# A minibinder on the N-terminal helix and loops of ubiquitin-conjugating enzyme E2 2

The starting design is a helical minibinder of 69 residues that lies against the N-terminal helix of ubiquitin-conjugating enzyme E2 2 and a neighboring loop. All structures and binding effects described here are predicted, and none has been measured.

Target sequence: MLASKRLAKELSKIHDGLPPGITLIDAENFDTWLMDIRVMDENNPLYRGQTYRLKFKFPNNYPIEAPEVIFITVPDKNIGIPLHPHVYSNGIICLDLLDRQGWSPVHNVQSVCMSLQSMLTGNTLAERPPGDDDFVRRNTQRPRDINFYFHDDKV

Starting design: SEAEELVRLAVEYQKRRYEERGPKSEEEVMREFYEILKGILDEEELERILRAAIREYRRAKRRGEFKRR

Predicted structure:
């Protein structure tokens, strides 16, 4: 299976080491992985001292298709959803690299984590995306299936 | 087979990118195939499957399967 071969190679490279602030939490199977990220700039007032958890869910044809990637809460570890204009309060992430049109198979779990770490590092705005409440209430789609450019075909 | 499916998916990826972004050099296509396949395949399989992907890409181009938006 395509995803299994790719993820086995990725896991081997992850065991060789990860960049600062990126940690492998759970990769027991090739269906769902948990990764933690931390902003290394201790002067960032939004994220200093905070750890955030990412849940990756892999389609069978990963890496041709993007993984589903969201932030999740872990209350007993004080892990919440980072406050960011591109991160909805339910953990869904608005980032080109994660949607169908922007995804490239040369990306991997580590590079996605690094991109999200960079996205947080570069932010100073303490806000959610516009329309967050409505989006969270109404959104029943999987993260990778959200495609505003193609969703209107039906009407 | 898995190898045939991988070649097909890799070529379909190139068709979608061509439709969205237009032509690129064959050298760039070959480089992208290499980067995709080396992340999936063992070194022994890589050369064989890469050659198959490049051959299928060239066939698809000759058949006129690369279209712009």
């Amino acid at each position: 299976m395509l995803a299994s071969k790719r993820l086995a190679k990725e896991l081997s490279k992850i065991h060789d080491g990860l960049p600062p602030g990126i940690t492998l939490i759970d990769a027991e199977n090739f269906d769902t992985w948990l990764m933690d990220i931390r902003v290394m700039d201790e002067n960032n007032p939004l994220y200093r001292g905070q750890t955030y958890r990412l849940k990756f869910k892999f389609p069978n044809n990963y890496p041709i298709e993007a993984p589903e990637v969201i932030f999740i809460t872990v209350p007993d570890k004080n892990i919440g959803i980072p406050l960011h204009p591109h991160v909805y309060s339910n953990g869904i992430i608005c980032l080109d690299l994660l949607d169908r049109q922007g995804w490239s198979p040369v990306h991997n779990v580590q590079s996605v984590c690094m991109s999200l770490q960079s996205m947080l590092t570069g932010n100073t705005l303490a806000e959610r995306p516009p329309g967050d409440d409505d989006f969270v209430r109404r959104n029943t789609q999987r993260p990778r299936d959200i495609n505003f450019y193609f969703h209107d075909d039906k009407v | 087979s898995e190898a045939e499916e991988l070649v097909r998916l890799a070529v379909e990826y190139q068709k979608r990118r061509y439709e969205e972004r237009g032509p690129k050099s064959e050298e760039e296509v070959m480089r992208e195939f290499y980067e995709i396949l080396k992340g999936i395949l063992d070194e022994e399989e890589l050369e064989r499957i890469l050659r198959a992907a490049i051959r299928e890409y060239r066939r698809a181009k000759r058949r006129g399967e690369f279209k712009r938006r």

From the binder's first helix, E2 forms a salt bridge with target K5, Y13 rests on target P105, and R17 hydrogen bonds to the backbone of target W103. In the second helix, E35 lies against target V106 and I36 against target P105. In the loop that follows, I40 meets target L2, K5 and R6, and L41 makes a backbone hydrogen bond to target K9.

## The first two helices and the adjoining loops

Trial 1 combines E20Y and L41P, and predicted affinity decreases relative to the starting design. Binder E20, in the first helix, only grazes target Q101, while L41 has its backbone bond to target K9. Proline could constrain that loop, but the variant cannot be placed reliably, and neither substitution can be blamed alone.

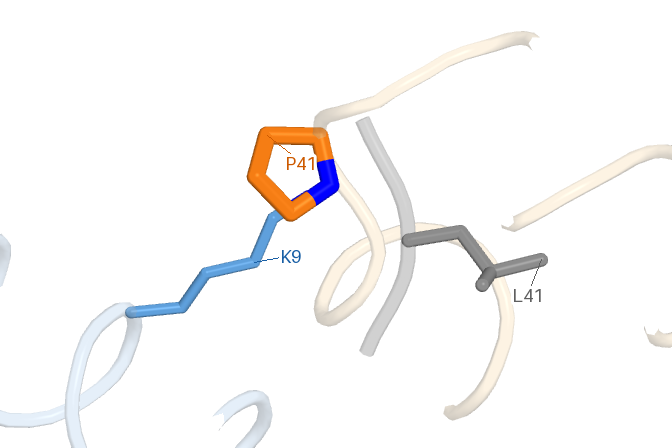
L41P near target K9, with the variant laid onto the earlier design's pose, the old side chain gray, the new one orange and the target blue. Dashes in these pictures mark polar contacts in a single prediction; the text counts only contacts that most of the models share.

Trial 2 makes Y13W and G39E, which, per the model, probably leave recognition of the target about as it was. Before the change, binder Y13 sits on target P105 and the loop residue G39 brushes target R6 and K9. The variant's placement is uncertain, so contacts cannot explain the result, and neither substitution is kept.

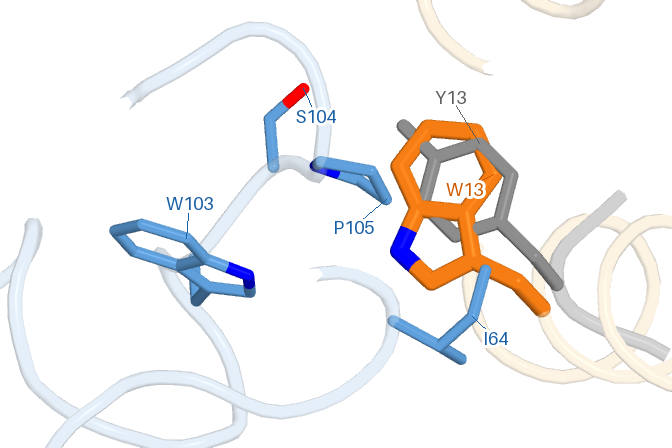
Y13W beside target I64, W103, S104 and P105.

In trial 3, L41V probably makes no difference to predicted binding. Valine retains the hydrogen bond to target K9, as one might expect of a contact made through the main chain. The starting design remains the best design so far.

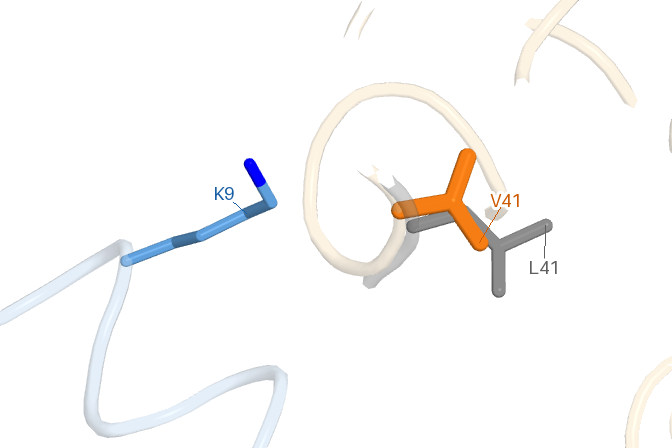
L41V beside target K9.

Trial 4 introduces E35A and K38W in the second helix, and the modelled interaction is greatly reinforced. Alanine keeps the contact with target V106 and adds a backbone hydrogen bond to target R6. Where lysine hardly reached target K9, tryptophan makes a backbone hydrogen bond to it and lies against target K13. Binder E32 also gains contact with target P105, while I40 loses target R6.

A plausible reading is that an indole ring suits the long aliphatic stems of this basic helix better than another positive charge does, although this trial does not separate the substitutions. Both are carried forward.

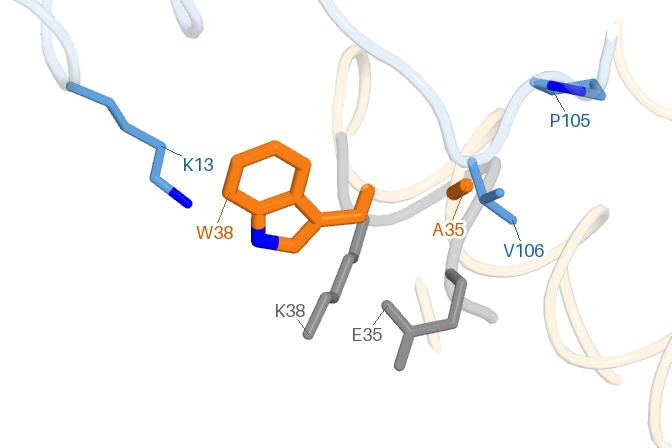
E35A and K38W with target K13, P105 and V106.

In trial 5, predicted binding after K24R, G39E and E43K is much weaker. Binder K24, in a loop, and E43, in the third helix, have no consistent partners on the target, whereas G39 skims target K5, R6 and K9. That makes position 39 the likeliest cause, but the variant has no dependable placement to confirm it.

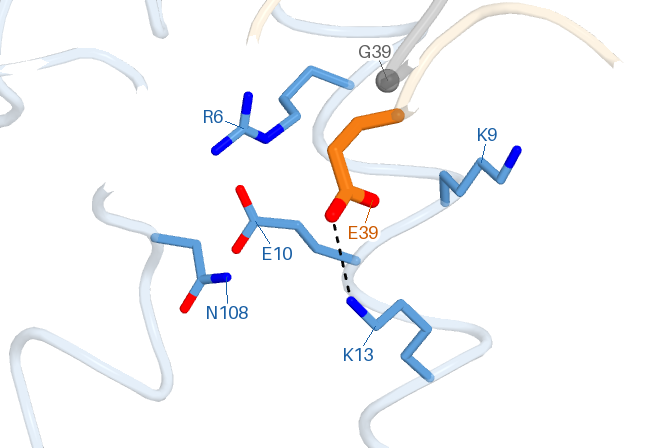
G39E with target R6, K9, E10, K13 and N108.

Trial 6 pairs R21K with G39E, and the design is expected to bind the target far worse. Binder R21, in the first helix, had been hydrogen bonded to the backbone of target Q101. The new contacts cannot be read with confidence, though G39E is common to this trial and the previous one.

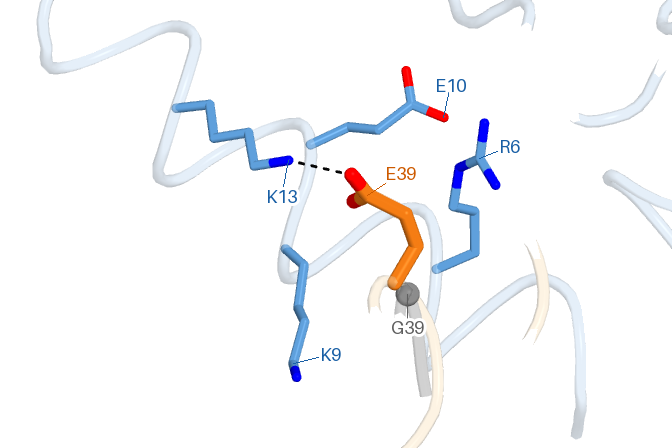
G39E beside target R6, K9, E10 and K13.

Trial 7 makes G39E alone, and computed affinity falls sharply from that of the best design so far. Glutamate looks like a natural partner for target K5, R6 and K9, yet the binder no longer settles into a convincing position. Glycine may allow a close approach or a loop conformation that glutamate does not. The neutral result in trial 2, alongside Y13W and before the second helix changed, suggests that the cost depends on the surrounding sequence.

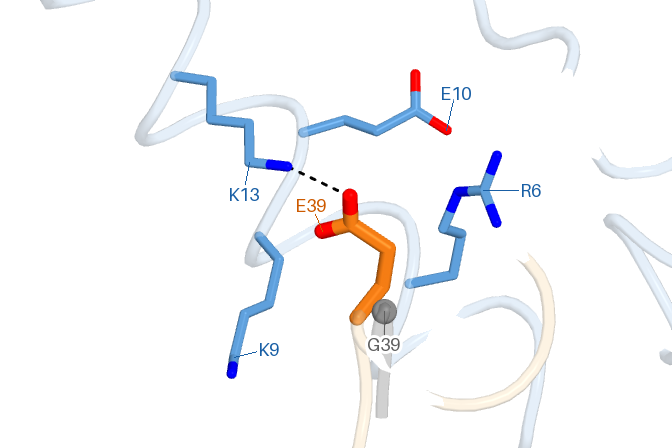
G39E and target R6, K9, E10 and K13.

## The first helix and the end of the second

Trial 8 makes Q14S, which, per the model, probably enhances recognition of the target. Neither glutamine nor serine at this first-helix position holds a lasting contact with the target. Elsewhere, binder A35 gains contact with target P105 and W38 with target E10, while E2 loses its salt bridge to target K5. A small change in how the helices sit could be responsible, but the local contacts offer no explanation. Q14S is carried forward.

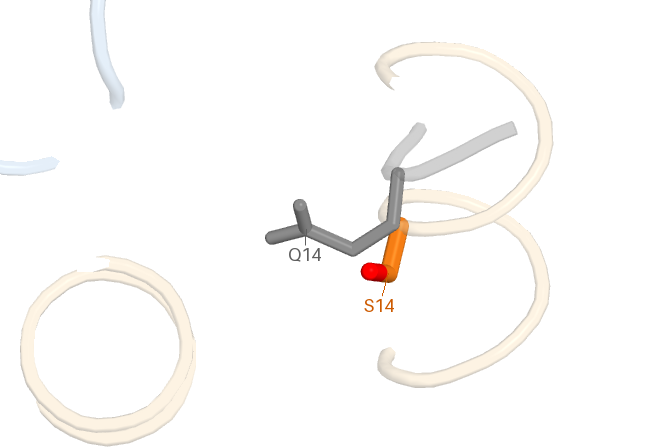
Q14S, with no target residue close enough to be drawn.

In trial 9, R21K, G39E and E43K together probably impair predicted binding severely. In the best design so far, binder R21 now leans on target Q101 and hydrogen bonds to the backbone of target R100, Q101 and W103. Lysine has fewer donor groups for such a network, but the variant's position is unresolved, and G39E could account for the loss by itself.

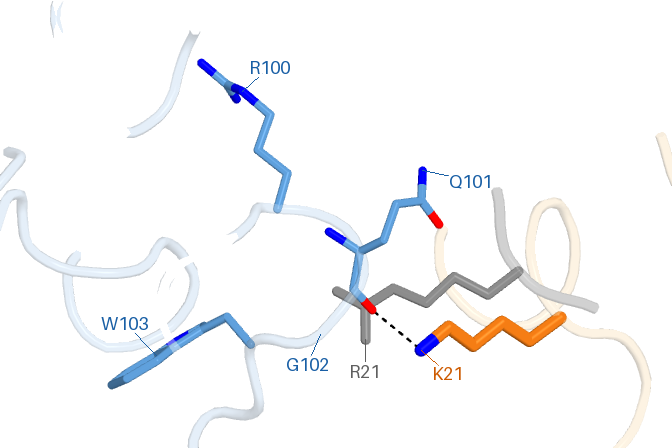
R21K beside target R100, Q101, G102 and W103.

Trial 10 applies R21K and G39E, and the modelled interaction is badly undermined. Again there is no trustworthy arrangement to inspect. Binder E43 is unchanged here, so a loss of this size does not require reversing its charge.

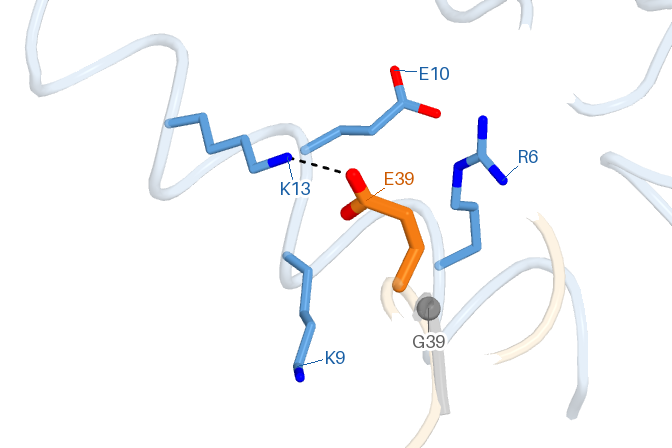
G39E near target R6, K9, E10 and K13.

In trial 11, predicted binding after G39T is weaker. Threonine nestles against target L2, R6 and P63, where glycine made only glancing contact with the target helix. More contact is evidently not enough. A beta-branched residue may strain the binder's loop or hold it away from its preferred position, and glycine stays.

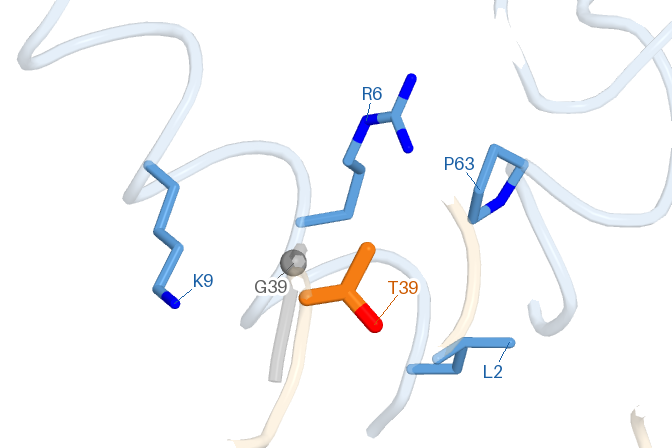
G39T among target L2, R6, K9 and P63.

Trial 12 brings R21Y, W38K and L41V, and the design is expected to bind far worse. Tyrosine still touches target Q101 but loses the arginine's hydrogen bonds to that loop. Binder W38 had been spread across target R6, K9, E10 and K13, whereas lysine scarcely reaches K9. Valine keeps the backbone bond to target K9.

Binder E2 regains its salt bridge with target K5 and R17 finds the backbone of target Q101, while E32 loses a hydrogen bond to target S104. Since L41V was neutral earlier, positions 21 and 38 are the likelier causes.

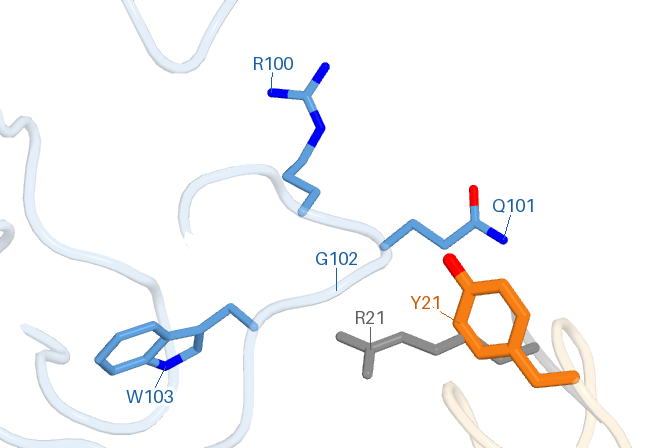
R21Y beside target R100, Q101, G102 and W103.

Trial 13 makes G39E alone, now with S14 present, and predicted affinity drops steeply. Glycine's light contact with target K5, R6 and K9 gives way to a complex that cannot be modelled reliably. As in trial 7, nearby positive charge does not appear to make glutamate welcome.

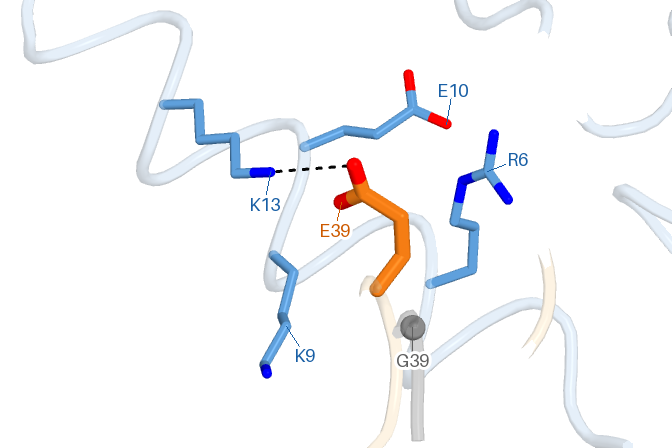
G39E alongside target R6, K9, E10 and K13.

Trial 14 combines R21Y and W38K, which, per the model, probably impair recognition greatly. This time tyrosine both touches target Q101 and bonds to its backbone, and K38 keeps the backbone bond to target K9, but the tryptophan's broad side-chain contact is gone. Binder R17 gains a bond to the backbone of target Q101, while E32 loses target S104 and A35 loses target P105. The surviving hydrogen bonds seem unable to compensate, though the two substitutions cannot be weighed separately.

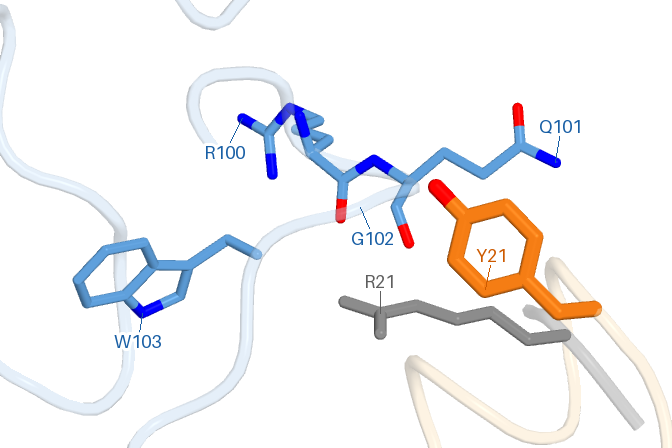
R21Y with target R100, Q101, G102 and W103.

## The patch around target I64, P105 and V106

In trial 15, A35L probably impairs predicted binding by a wide margin. Binder A35 sits against target P105 and V106 with its backbone bonded to target R6, and the leucine variant finds no well-defined position. Glutamate was accommodated here in the starting design, so the difficulty may be leucine's branched bulk between the target's helix and loop.

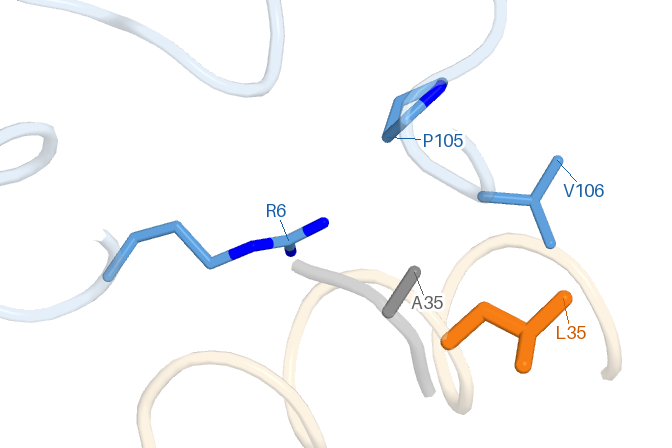
A35L with target R6, P105 and V106.

Trial 16 makes Y13E, R16G and G39D, and the computed interaction is heavily undermined. Binder Y13 had covered target I64 and P105, with R16 just reaching I64. The variant puts a charge in place of that aromatic cover, a flexible glycine within the first helix, and another acid at position 39. Any of these could hurt, and with the placement uncertain, the contacts cannot distinguish them.

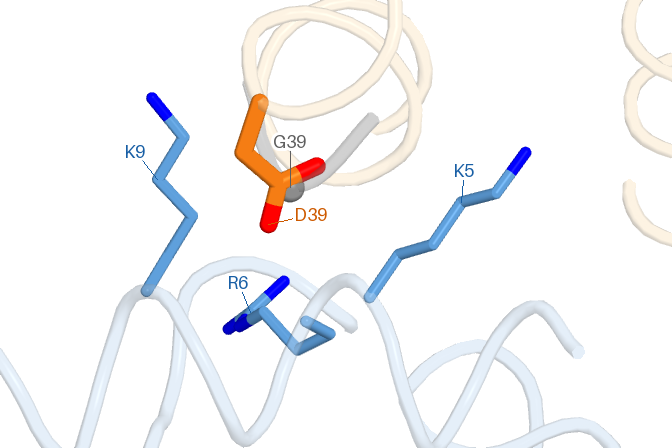
G39D beside target K5, R6 and K9.

## The target's Q101 loop and basic helix

In trial 17, predicted binding after R21K, K24R and L41P is stronger. Binder K21 keeps the contact and backbone hydrogen bond with target Q101 but gives up the bonds to target R100 and W103. R24, like the lysine before it, has no stable partner, and P41 drops the bond to target K9. Binder E2 recovers its salt bridge with target K5, while E32 loses target S104 and I40 loses target L2.

These contacts do not readily explain the gain. Proline might stiffen the loop usefully, but it accompanied a loss in trial 1, so any benefit would depend on context. All three substitutions are carried forward.

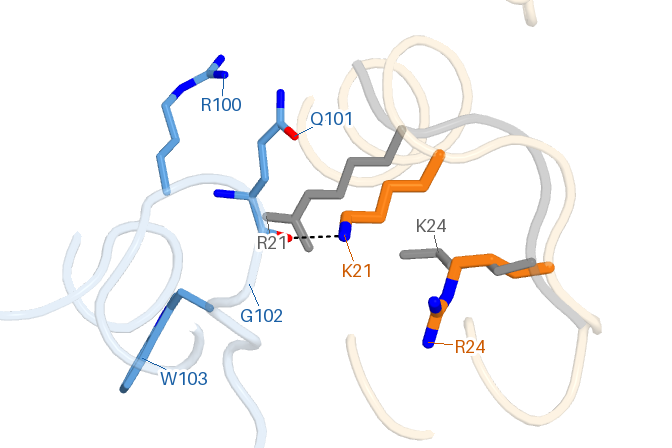
R21K and K24R with target R100, Q101, G102 and W103.

Trial 18 introduces Y13W, A35E and W38K, and the design is expected to bind far worse. Binder W13 and E35 keep the contacts of the residues they replace, and E2 gains contact with target M1. The conspicuous change is at position 38, where lysine retains the backbone bond to target K9 but its side chain rests only on target R6, bringing like charges together.

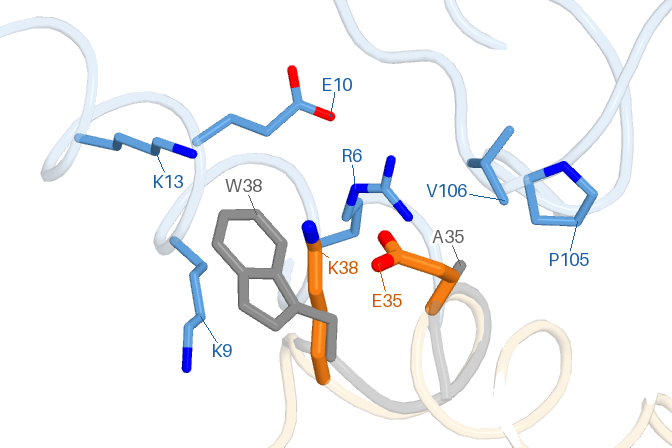
A35E and W38K with target R6, K9, E10, K13, P105 and V106.

Trial 19 makes W38K alone, and predicted affinity decreases greatly against the best design so far. The tryptophan's contacts with target K9, E10 and K13 disappear, including the backbone bond, and lysine again sits close to the positive charge of target R6. This isolates the importance of W38, which probably both covers the helix and avoids that repulsion.

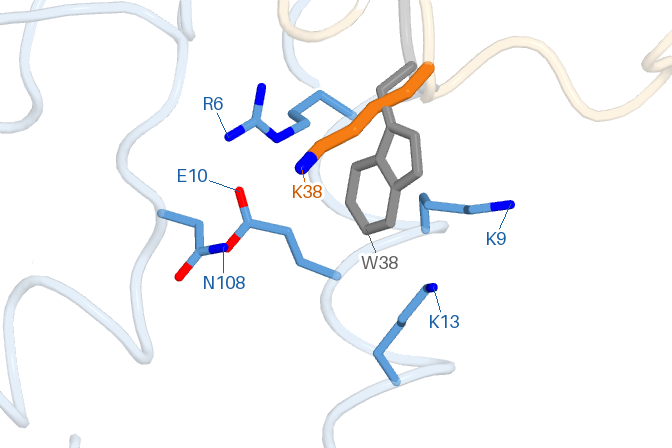
W38K with target R6, K9, E10, K13 and N108.

## The whole interface

The best design overall comes from trial 17. It carries Q14S, R21K, K24R, E35A, K38W and L41P, has a confidently modelled interface, and is predicted to bind far better than the start.

Final design: SEAEELVRLAVEYSKRRYEEKGPRSEEEVMREFYAILWGIPDEEELERILRAAIREYRRAKRRGEFKRR

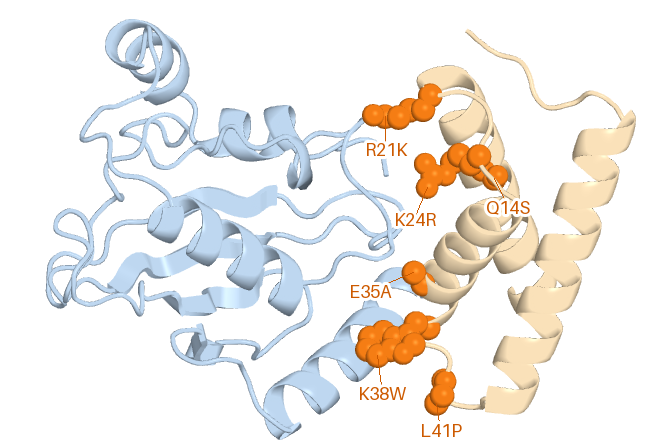
The final complex, with the target pale blue, the binder pale orange and the side chains that differ from the start as orange spheres.

Against the target's basic helix, the predictions favor tryptophan at binder position 38, spanning target R6, K9, E10 and K13, followed by glycine at 39. At the nonpolar patch they favor a small residue at 35, with alanine meeting target P105 and V106. Binder Y13 and I36 cover target I64 and P105 beside it, and binder L9 adds contact with I64.

Polar contacts complete the modelled interface: binder E2 pairs with target K5, R16 with target E65 (despite lying near target R100), and E20 with target R100, while K21 donates a hydrogen bond to the backbone of target Q101. Serine is favored at binder position 14 without steady contact, and K21, R24 and P41 are supported only as a group. The predictions argue against lysine at 38, leucine at 35, and glutamate or threonine at 39, however inviting the neighboring target surface looks.